The target is a sulfur reduction protein, DsrE, from an unclassified member of Candidatus Bathyarchaeota; the sequence below may be only one domain of it. Proteins of the DsrE family are associated with sulfur metabolism.

Target sequence: MHFLFIISNPRLLIHLLGIAQASKEREHEVTIFFNEESVKLLLDHSALRGLEADMLACVTACEYSGIQEKDFVDGARMTSLGEVITIMEEADRTLFLG

The binder is an antibody Fv, a paired heavy-chain and light-chain variable domain, numbered here sequentially along each chain.

Starting binder: VH: EVQLQESGPSLVKPSQTLSLTCSVTGDSVTNFGVSWIRKFPGNKLEYMGYISKSGDTTYHPSLKSRISITRDTSKNQYYLQLNSVTTEDTATYYCASLYRYVWGAGTTVTVSS VL: DIVLTQSPATLSVTPGDSVSLSCRASQSVYKNLHWYQQKSHESPRLLIKYVNQRMSGIPSRFSGSGSGTDFTLSINSVETEDFGMYFCQQIFELPLTFGGGTKLEIK

Backbone model:
């Protein structure tokens, strides 16, 4: 299965990591969209270490926060809401964290 | 493993409707969406539109007035209709799951009198 | 629409040469760019997703780089099976668009 996690509250990171790890152990594909304040999590290389997921950041949230793609953890990228909507339509489940 | 195969007429007359079928094996059309993409003579690729796994459609603005993408979940098939074709619609047509990175083999349609 | 301009249009090389193919976007697509290969009478095959993520089964001689508006597909030591068309595609916004292609042919 393919899971899309949308995280907007960075305080929910530990819950995200637990659910994402459990999904990967069951051989599901995991995509995580970081929105609003949670885009700052993508600057924290140690907090996301070992996370096996496609990681996407809201371009608008990053621009508002002065965050540049070059400063992200490896494997993260900025994208538009249009791509996220397409991923949501294709995913088997979408989970909102915050 | 998902497989996609396009079929339909190889020759269509101008002003007629082009109708193509994308047959799916290996998974249900209710579990993924499909895009229609065409390649013109001269190798230009054009994204035409998309139908989601829930049946919602999105069309390229330049085709919106004459394109229809549908599906039949009981036959496990997607369909493309393109109305009022001209010789400029001559192309190889593909159905593809861009999300799963799977393309059909393509079918070439010539629009000619 | 985001326009992708590929250059050169044709690249003639001898097997064993190393080459670079260029794709330039009319506006930033960040890292939302894919590279496809299409050989004669075949459908397009995704080589590299998101600039530099090589698909399973694609040889390590293929690599991608870039971000924003300027992107490069590199082929180190071209082999005879590598000849064909190469396209870039942006997936940043709708409508999705493709570059005009680069033909890689034997010299």
């Amino acid at each position: 299965m393919h899971f899309l996690f949308i995280i907007s509250n960075p305080r929910l990171l530990i819950h995200l990591l637990g659910i994402a790890q459990a999904s990967k152990e069951r051989e599901h594909e995991v995509t995580i969209f970081f929105n609003e304040e949670s885009v700052k999590l993508l600057l924290d290389h140690s907090a996301l270490r070992g996370l096996e997921a496609d990681m996407l950041a809201c371009v608008t949230a990053c621009e508002y926060s002065g965050i540049q793609e070059k400063d992200f953890v490896d494997g993260a990228r900025m994208t538009s809401l249009g791509e996220v909507i397409t991923i949501m339509e294709e995913a088997d489940r979408t989970l909102f964290l915050g | 493993e998902v497989q996609l195969q396009e079929s339909g007429p190889s020759l269509v007359k101008p002003s007629q409707t082009l109708s193509l079928t994308c047959s799916v094996t290996g998974d249900s059309v209710t579990n993924f969406g499909v895009s229609w993409i065409r390649k013109f003579p001269g190798n230009k690729l054009e994204y035409m539109g998309y139908i989601s796994k829930s049946g919602d459609t999105t069309y390229h603005p330049s085709l919106k007035s004459r394109i229809s993408i549908t599906r039949d979940t009981s036959k496990n098939q997607y369909y493309l209709q393109l109305n009022s074709v001209t010789t400029e619609d001559t192309a190889t047509y593909y159905c593809a799951s861009l999300y799963r990175y799977v393309w059909g083999a393509g079918t070439t349609v010539t629009v000619s009198s | 629409d985001i326009v992708l301009t590929q250059s050169p249009a044709t690249l003639s090389v001898t097997p064993g040469d190393s080459v670079s193919l260029s794709c330039r976007a009319s506006q930033s697509v960040y890292k939302n760019l894919h590279w496809y290969q299409q050989k004669s009478h075949e459908s397009p095959r995704l080589l590299i997703k998101y600039v530099n993520q090589r698909m399973s089964g694609i040889p390590s001689r293929f690599s991608g780089s870039g971000s924003g508006t300027d992107f490069t597909l590199s082929i180190n030591s071209v082999e005879t099976e590598d000849f064909g068309m190469y396209f870039c595609q942006q997936i940043f916004e709708l409508p999705l668009t493709f570059g005009g292609g680069t033909k890689l042919e034997i010299k």

The site on the target combines helical residues (V59, E63, E69, G82, E83, T86, M88, E89, E90), a strand segment (R77, M78, T79, with H2 and A76) and loop residues (S80, A91, D92). It is markedly acidic, with R77 as its clearest positive charge. In the starting model, the heavy-chain covers the acidic stretch from E89 to D92, while the light-chain covers R77 to S80 and the neighbouring helical residues V59, E63 and E69.

Every structure and every binding effect described here is computed, and none has been measured. Each variant is compared with the template, meaning the best design so far, and replaces it only when predicted binding is stronger.

## Light-chain Y50T

The mutation Y50T, in CDR-L2, exchanges a large aromatic residue for a small polar one. Predicted binding is stronger, and the variant becomes the template. In the starting model, light-chain Y50 hydrogen-bonds to target R77 and E83 and also lies against R77. T50 keeps only the contact with R77. The listed contacts therefore do not explain the gain, since the change removes two hydrogen bonds and adds nothing visible.

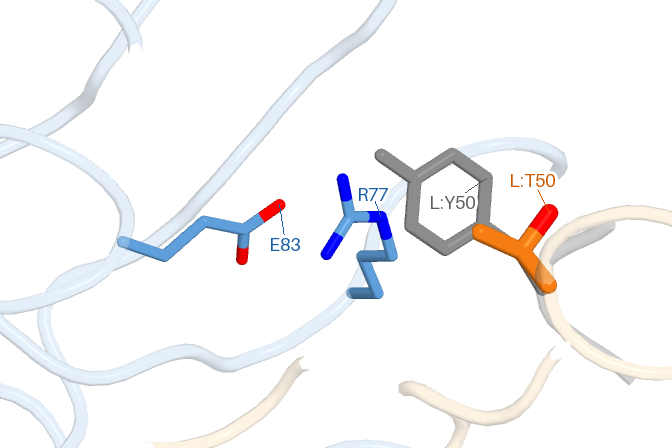
Light-chain Y50T near target residues R77 and E83, with the old side chain in gray, the new one in orange and the target's residues in blue. Each close-up shows one of several predicted models, with close polar atoms joined by dashes; some don't hold up in repeat predictions, and the text doesn't count them.

## Light-chain Y30F

In CDR-L1, Y30F removes a hydroxyl group and keeps the aromatic ring. The mutation is predicted to be harmless, with binding about the same, so the template stays as it is. Y30 sits against target V59, E69 and M78, and F30 touches the same three residues. The likely reason is that the ring, common to both side chains, supplies most of what this position contributes.

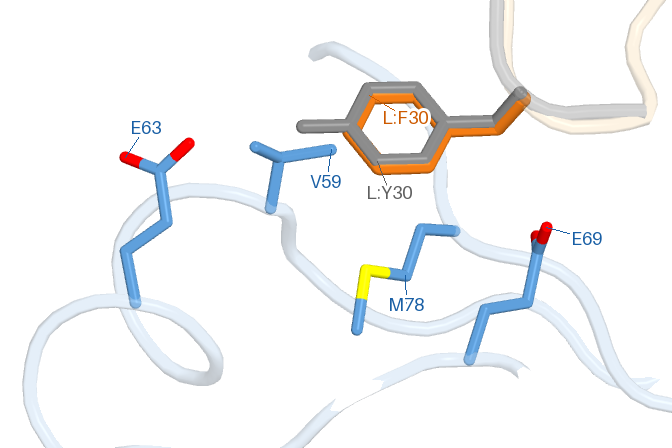
Light-chain Y30F, shown with target residues V59, E63, E69 and M78.

## Light-chain I91F

The mutation I91F, in CDR-L3, replaces an aliphatic side chain with a larger aromatic one. The modelled interface improves, and F91 is carried forward. I91 only grazes target R77 and E83, whereas F91 rests firmly against both. Elsewhere, heavy-chain Y99 loses its contact with target I87, and light-chain T50 loses its contact with R77. The gain probably reflects the greater size of phenylalanine, which lets it cover more of R77 and E83.

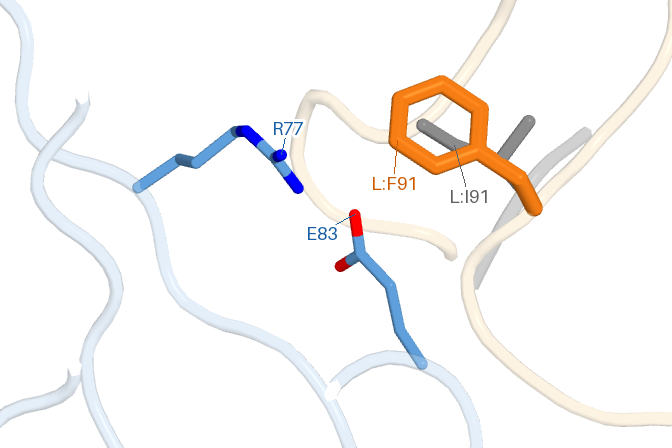
Light-chain I91F beside target residues R77 and E83.

## Light-chain L94K

Also in CDR-L3, L94K puts a positive charge where there was a hydrophobic side chain. The predicted effect is positive, and the variant becomes the template. L94 has no steady contact with the target, and K94 comes only marginally close to target G82 and T86. Heavy-chain Y99 regains its contact with target I87. Such slight contacts explain little by themselves; a plausible inference is that a lysine suits the strongly acidic surroundings better than a leucine does.

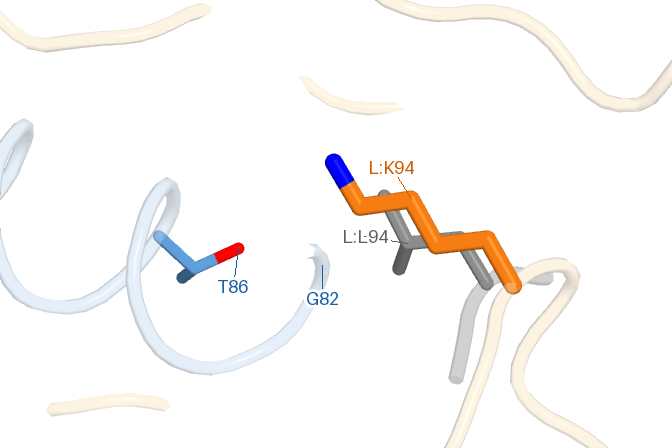
Light-chain L94K with target residues G82 and T86.

## Light-chain N32H

The mutation N32H, in CDR-L1, replaces a small polar side chain with a larger ring. Predicted binding is much weaker, and the template is retained. N32 hydrogen-bonds to the side chain of target R77 and to the backbone of target M78. With H32 the model no longer places the binder reliably, so no new contacts can be read. Histidine's different size and shape may prevent it from replacing that pair of hydrogen bonds.

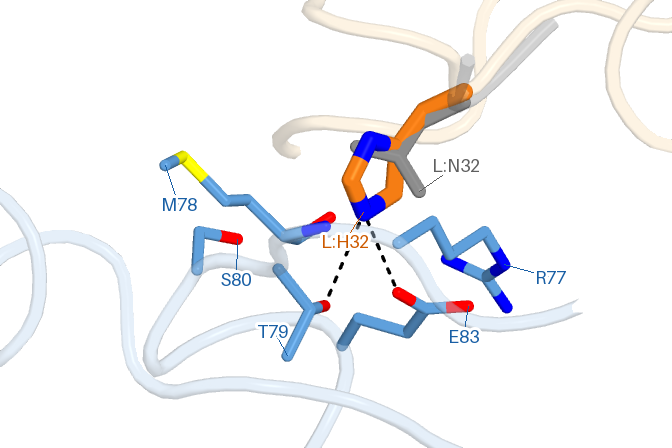
Light-chain N32H, drawn with target residues R77, M78, T79, S80 and E83.

## Light-chain F91S

Here F91S exchanges the phenylalanine in CDR-L3 for a small polar residue. Predicted binding is weaker, and F91 remains in the template. F91 lies against target R77 and E83, while S91 makes only a marginal contact with E83. Light-chain T50 regains contact with R77, but heavy-chain K53 loses its hydrogen bond to the backbone of target E90. Serine is probably too small to fill the space the aromatic ring occupies.

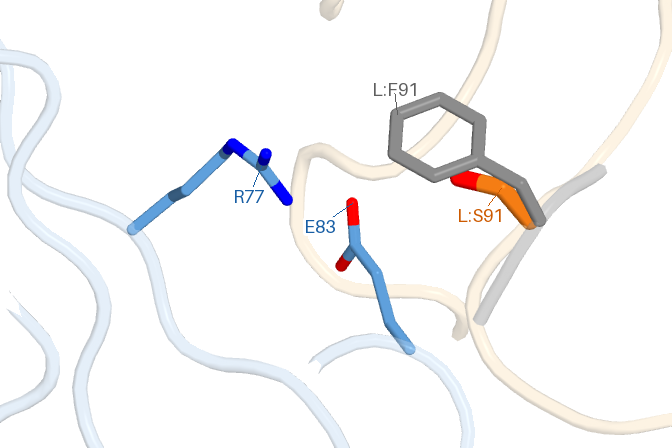
Light-chain F91S near target residues R77 and E83.

## Heavy-chain Y99G with light-chain T50R

This variant joins Y99G, in CDR-H3, to T50R, in CDR-L2. The modelled interface deteriorates severely, and neither mutation is kept. Heavy-chain Y99 hydrogen-bonds to target H2 and sits against H2, I87 and E90; light-chain T50 merely grazes R77. The variant's binding arrangement is too uncertain for its contacts to be read. Glycine has no side chain with which to replace the tyrosine's contacts, and R50 brings a positive charge towards that of R77. Either could contribute, and the pair does not separate them.

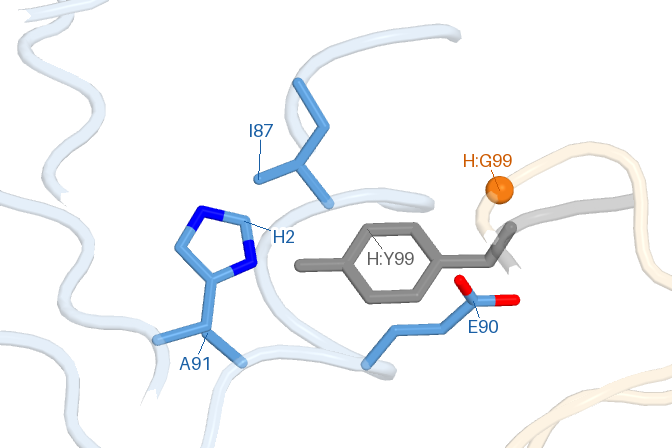
Heavy-chain Y99G with target residues H2, I87, E90 and A91.

## Heavy-chain Y50G

The mutation Y50G strips a tyrosine side chain from CDR-H2. It is predicted to be very harmful, and the template does not change. Heavy-chain Y50 both hydrogen-bonds to target E90 and lies against it. With G50 the model finds no dependable placement. The simplest inference is that glycine, lacking a side chain, can supply neither the bulk nor the hydrogen bond.

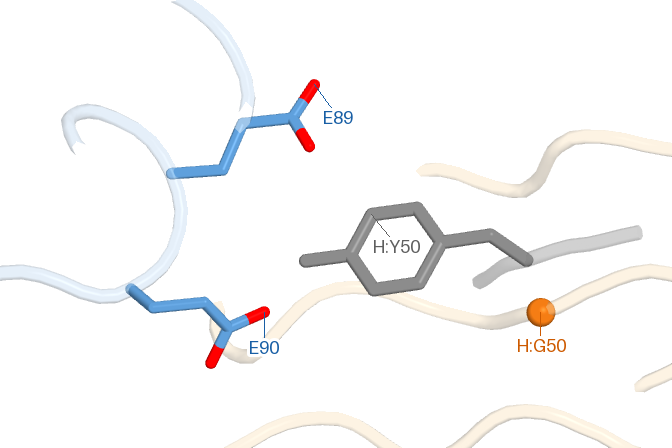
Heavy-chain Y50G, shown with target residues E89 and E90.

## Light-chain N32P

At the CDR-L1 asparagine, N32P introduces a rigid residue with a nonpolar side chain. The predicted effect is strongly negative, and N32 stays in the template. The hydrogen bonds from N32 to target R77 and to the backbone of target M78 are again at stake, and again the model gives no trustworthy arrangement. Proline's side chain cannot form hydrogen bonds, which probably accounts for at least part of the loss.

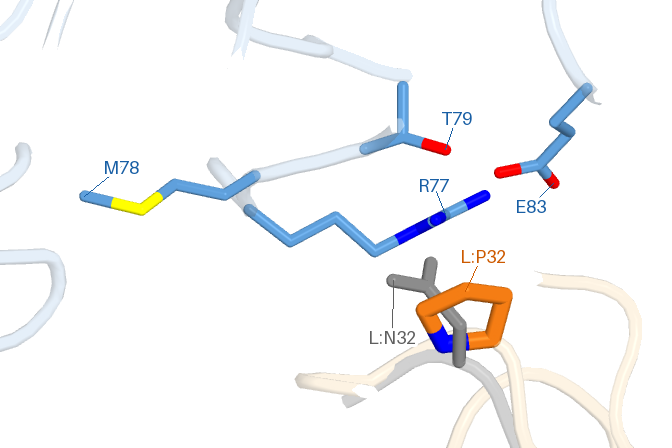
Light-chain N32P alongside target residues R77, M78, T79 and E83.

## Heavy-chain Y99L

In CDR-H3, Y99L keeps a sizeable side chain but removes the aromatic ring and its hydroxyl. Predicted binding is weaker, so the template is unchanged. Y99 hydrogen-bonds to target H2 and touches H2, I87 and E90, whereas L99 holds only the contact with E90. Leucine cannot make the hydrogen bond to H2, a likely part of the cost.

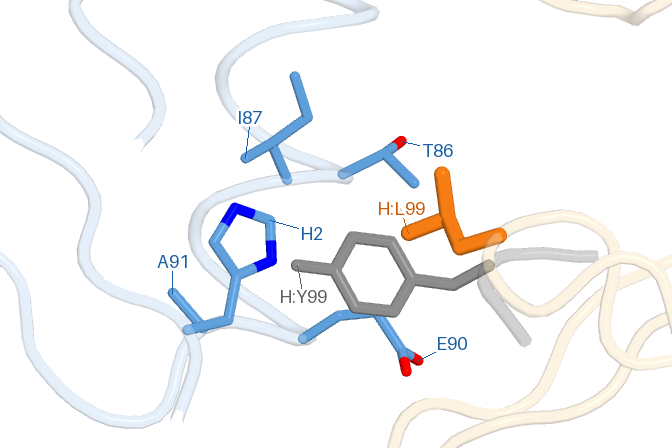
Heavy-chain Y99L with target residues H2, T86, I87, E90 and A91.

## Heavy-chain F32R with heavy-chain S52G

Two heavy-chain mutations are made together: F32R in CDR-H1 and S52G in CDR-H2. The modelled interface improves, and both enter the template. F32 grazes target E90, while R32 forms a salt bridge with target D92. S52 rests on target E89, a contact that G52 reduces to a marginal one. Heavy-chain Y50 gains contacts with target T86 and E89. Heavy-chain K53 exchanges its contacts with E90 for a hydrogen bond from its own backbone to E89. The new salt bridge plausibly helps, but this variant alone cannot divide the gain between the two mutations.

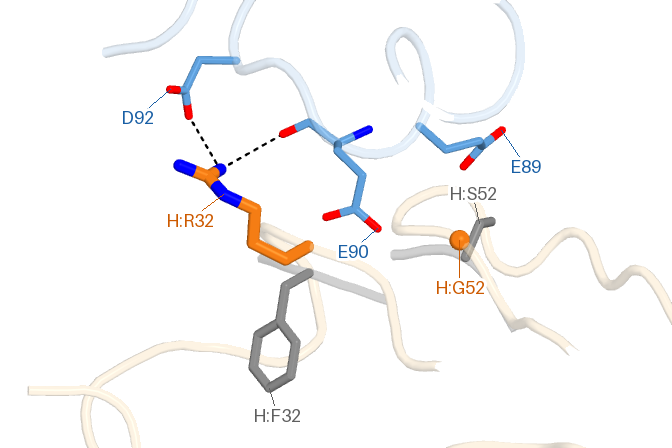
Heavy-chain F32R and S52G near target residues E89, E90 and D92.

## Light-chain Y30F on the current template

The CDR-L1 mutation Y30F is made again, now on a changed background. It is predicted to be harmless once more, with no clear change in binding, and Y30 is retained. In this template Y30 hydrogen-bonds to target E63 as well as lying against V59, E69 and M78. F30 loses the hydrogen bond and keeps the other three contacts. The hydroxyl therefore seems to add little that the prediction registers.

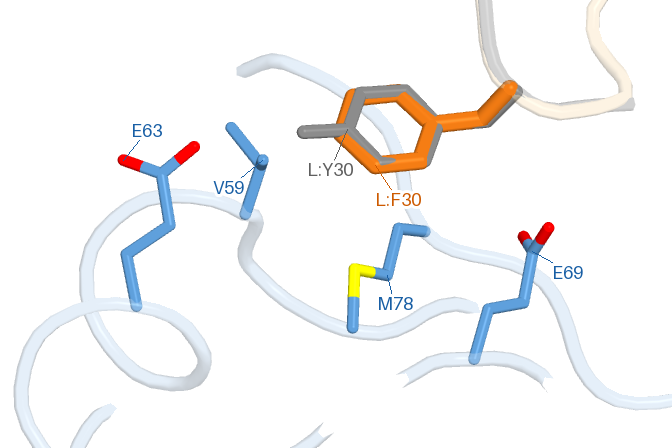
Light-chain Y30F on the current template, with target residues V59, E63, E69 and M78.

## Heavy-chain R32L with light-chain T50Y

This variant combines R32L, in CDR-H1, with T50Y, in CDR-L2. Predicted binding is much weaker, and the template stands. L32 gives up the salt bridge with target D92 and only grazes E90, though heavy-chain K53 recovers its contacts with E90. Light-chain Y50 lies against target R77, which T50 merely grazes. Losing the charge pair is a plausible part of the cost, but the share due to T50Y remains unknown.

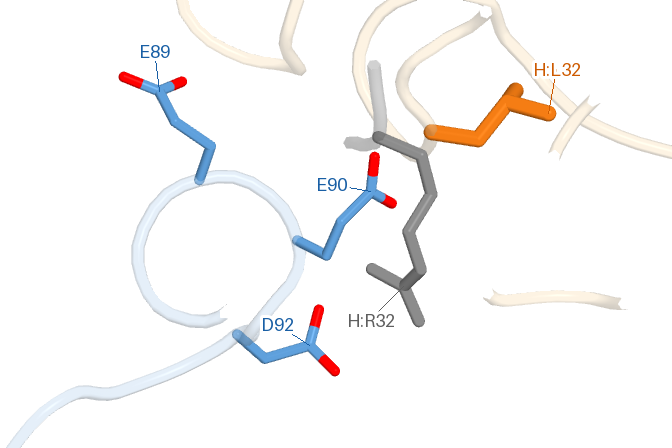
Heavy-chain R32L with target residues E89, E90 and D92.

## Heavy-chain R32N

Here R32N alone replaces the CDR-H1 arginine with a shorter, uncharged polar residue. The predicted effect is negative, and R32 is kept. The salt bridge with target D92 disappears, leaving N32 in marginal contact with target E90. Because nothing else is mutated, the loss can be assigned to this position, and the missing positive charge is its likeliest cause.

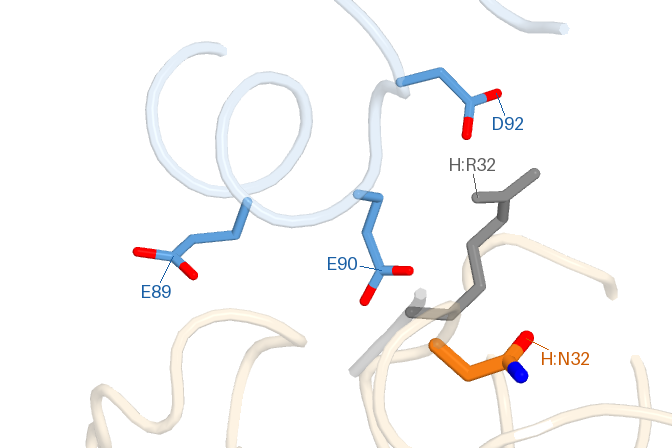
Heavy-chain R32N, drawn with target residues E89, E90 and D92.

## Light-chain Y30G

The mutation Y30G removes the whole aromatic side chain from CDR-L1. It is predicted to be very harmful, and the template is retained. Y30 lies against target V59, E69 and M78 and hydrogen-bonds to E63; with G30 the modelled placement becomes unreliable. As phenylalanine is tolerated here, the loss of the ring is a more likely cause than the loss of the hydroxyl.

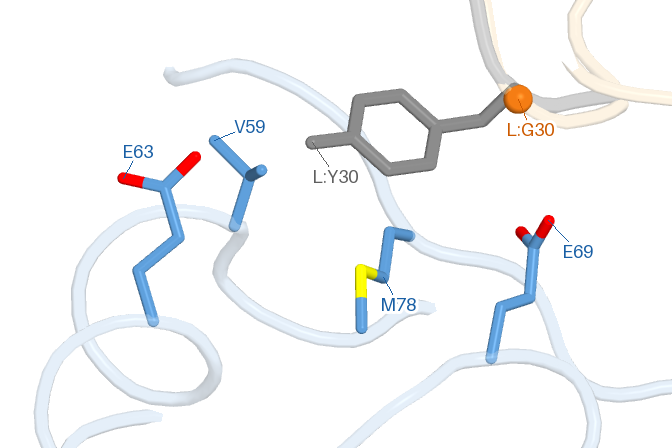
Light-chain Y30G near target residues V59, E63, E69 and M78.

## Light-chain N32D with light-chain F91W

Two light-chain mutations are combined: N32D in CDR-L1 and F91W in CDR-L3. The modelled interface deteriorates greatly, and neither is carried forward. D32 forms a salt bridge with target R77, but it loses the hydrogen bond to the backbone of M78 and brings its negative charge close to target E83. W91 only grazes E83, without F91's contact with R77. Light-chain Y30 also loses its hydrogen bond to E63. Repulsion between D32 and E83 may contribute, although the two mutations cannot be separated.

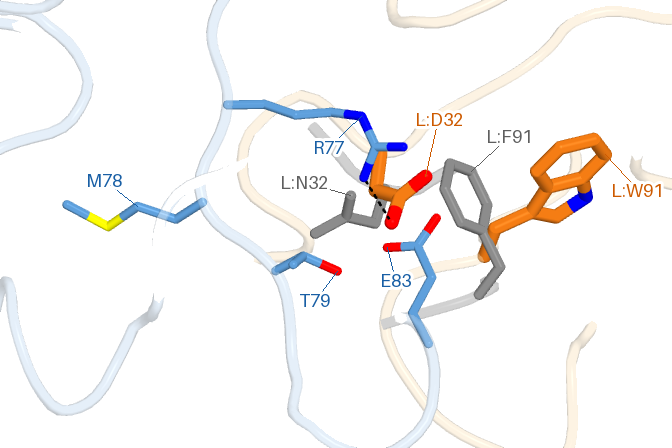
Light-chain N32D and F91W with target residues R77, M78, T79 and E83.

## Heavy-chain R32P with heavy-chain Y99R

This variant pairs R32P, in CDR-H1, with Y99R, in CDR-H3. Predicted binding is weaker, and the template does not change. P32 loses the salt bridge with target D92, although heavy-chain K53 forms one there instead. R99 keeps the contacts with target H2 and E90 and adds a salt bridge with E29. Heavy-chain Y50 no longer lies against E90, and K53 loses its backbone hydrogen bond to E89. The contacts show gains and losses together, and do not settle which mutation is responsible.

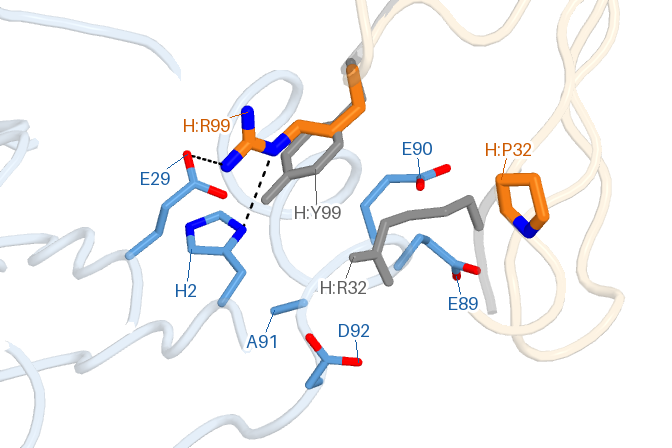
Heavy-chain Y99R and R32P, shown with target residues H2, E29, E89, E90, A91 and D92.

## Heavy-chain Y99N

The CDR-H3 mutation Y99N replaces the tyrosine with a small polar residue. The predicted effect is strongly negative, so Y99 remains. N99 touches target E90 but loses both the hydrogen bond and the contact with H2. Heavy-chain Y50 loses its contacts with target T86 and E89, and K53 its backbone hydrogen bond to E89. Asparagine is probably too small to support the same arrangement.

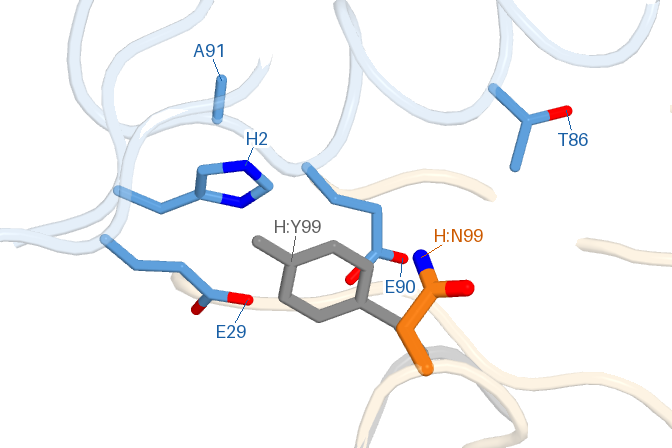
Heavy-chain Y99N beside target residues H2, E29, T86, E90 and A91.

## The resulting design

The best design overall is the template formed when F32R and S52G joined the heavy-chain. It also carries Y50T, I91F and L94K in the light-chain, and its predicted binding is far stronger than that of the starting binder.

Final binder: VH: EVQLQESGPSLVKPSQTLSLTCSVTGDSVTNRGVSWIRKFPGNKLEYMGYIGKSGDTTYHPSLKSRISITRDTSKNQYYLQLNSVTTEDTATYYCASLYRYVWGAGTTVTVSS VL: DIVLTQSPATLSVTPGDSVSLSCRASQSVYKNLHWYQQKSHESPRLLIKTVNQRMSGIPSRFSGSGSGTDFTLSINSVETEDFGMYFCQQFFEKPLTFGGGTKLEIK

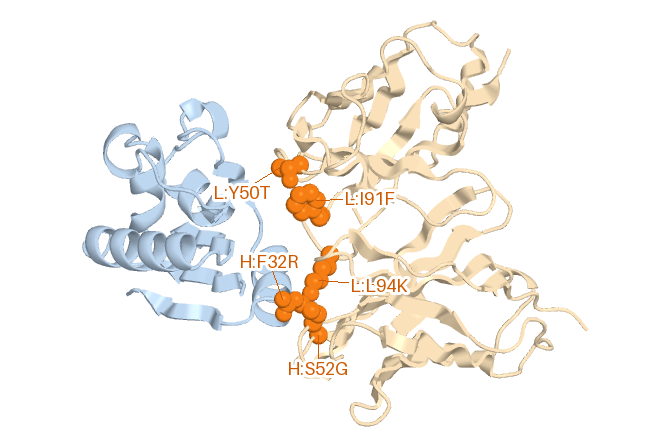
The whole final complex, with the target in pale blue, the binder in pale orange and the side chains that differ from the start as orange spheres.

## What this target wants from a binder

The predictions favor a heavy-chain that meets the acidic stretch from E89 to D92 with positive charge and tyrosines. At position 32, arginine pairs with D92, and losing it alone weakens predicted binding. Y50 should keep its side chain to engage E90. Y99 is best left as tyrosine, which reaches both H2 and E90: leucine and asparagine are each worse alone, while glycine and arginine were tried only alongside other mutations.

On the light-chain, position 30 needs an aromatic ring against V59, E69 and M78, with or without the hydroxyl. Position 32 favors asparagine, which bonds to R77 and to the backbone of M78; histidine and proline are strongly disfavored, and aspartate fails only in combination. Position 91 favors phenylalanine over isoleucine or serine, with tryptophan's own effect unresolved. Lysine is preferred to leucine at position 94. At position 50, threonine improves on the original tyrosine for reasons the contacts leave unclear.

The predictions advise against removing these anchoring side chains, and suggest caution in placing negative charge near the target's glutamates. The separate effect of heavy-chain S52G remains open.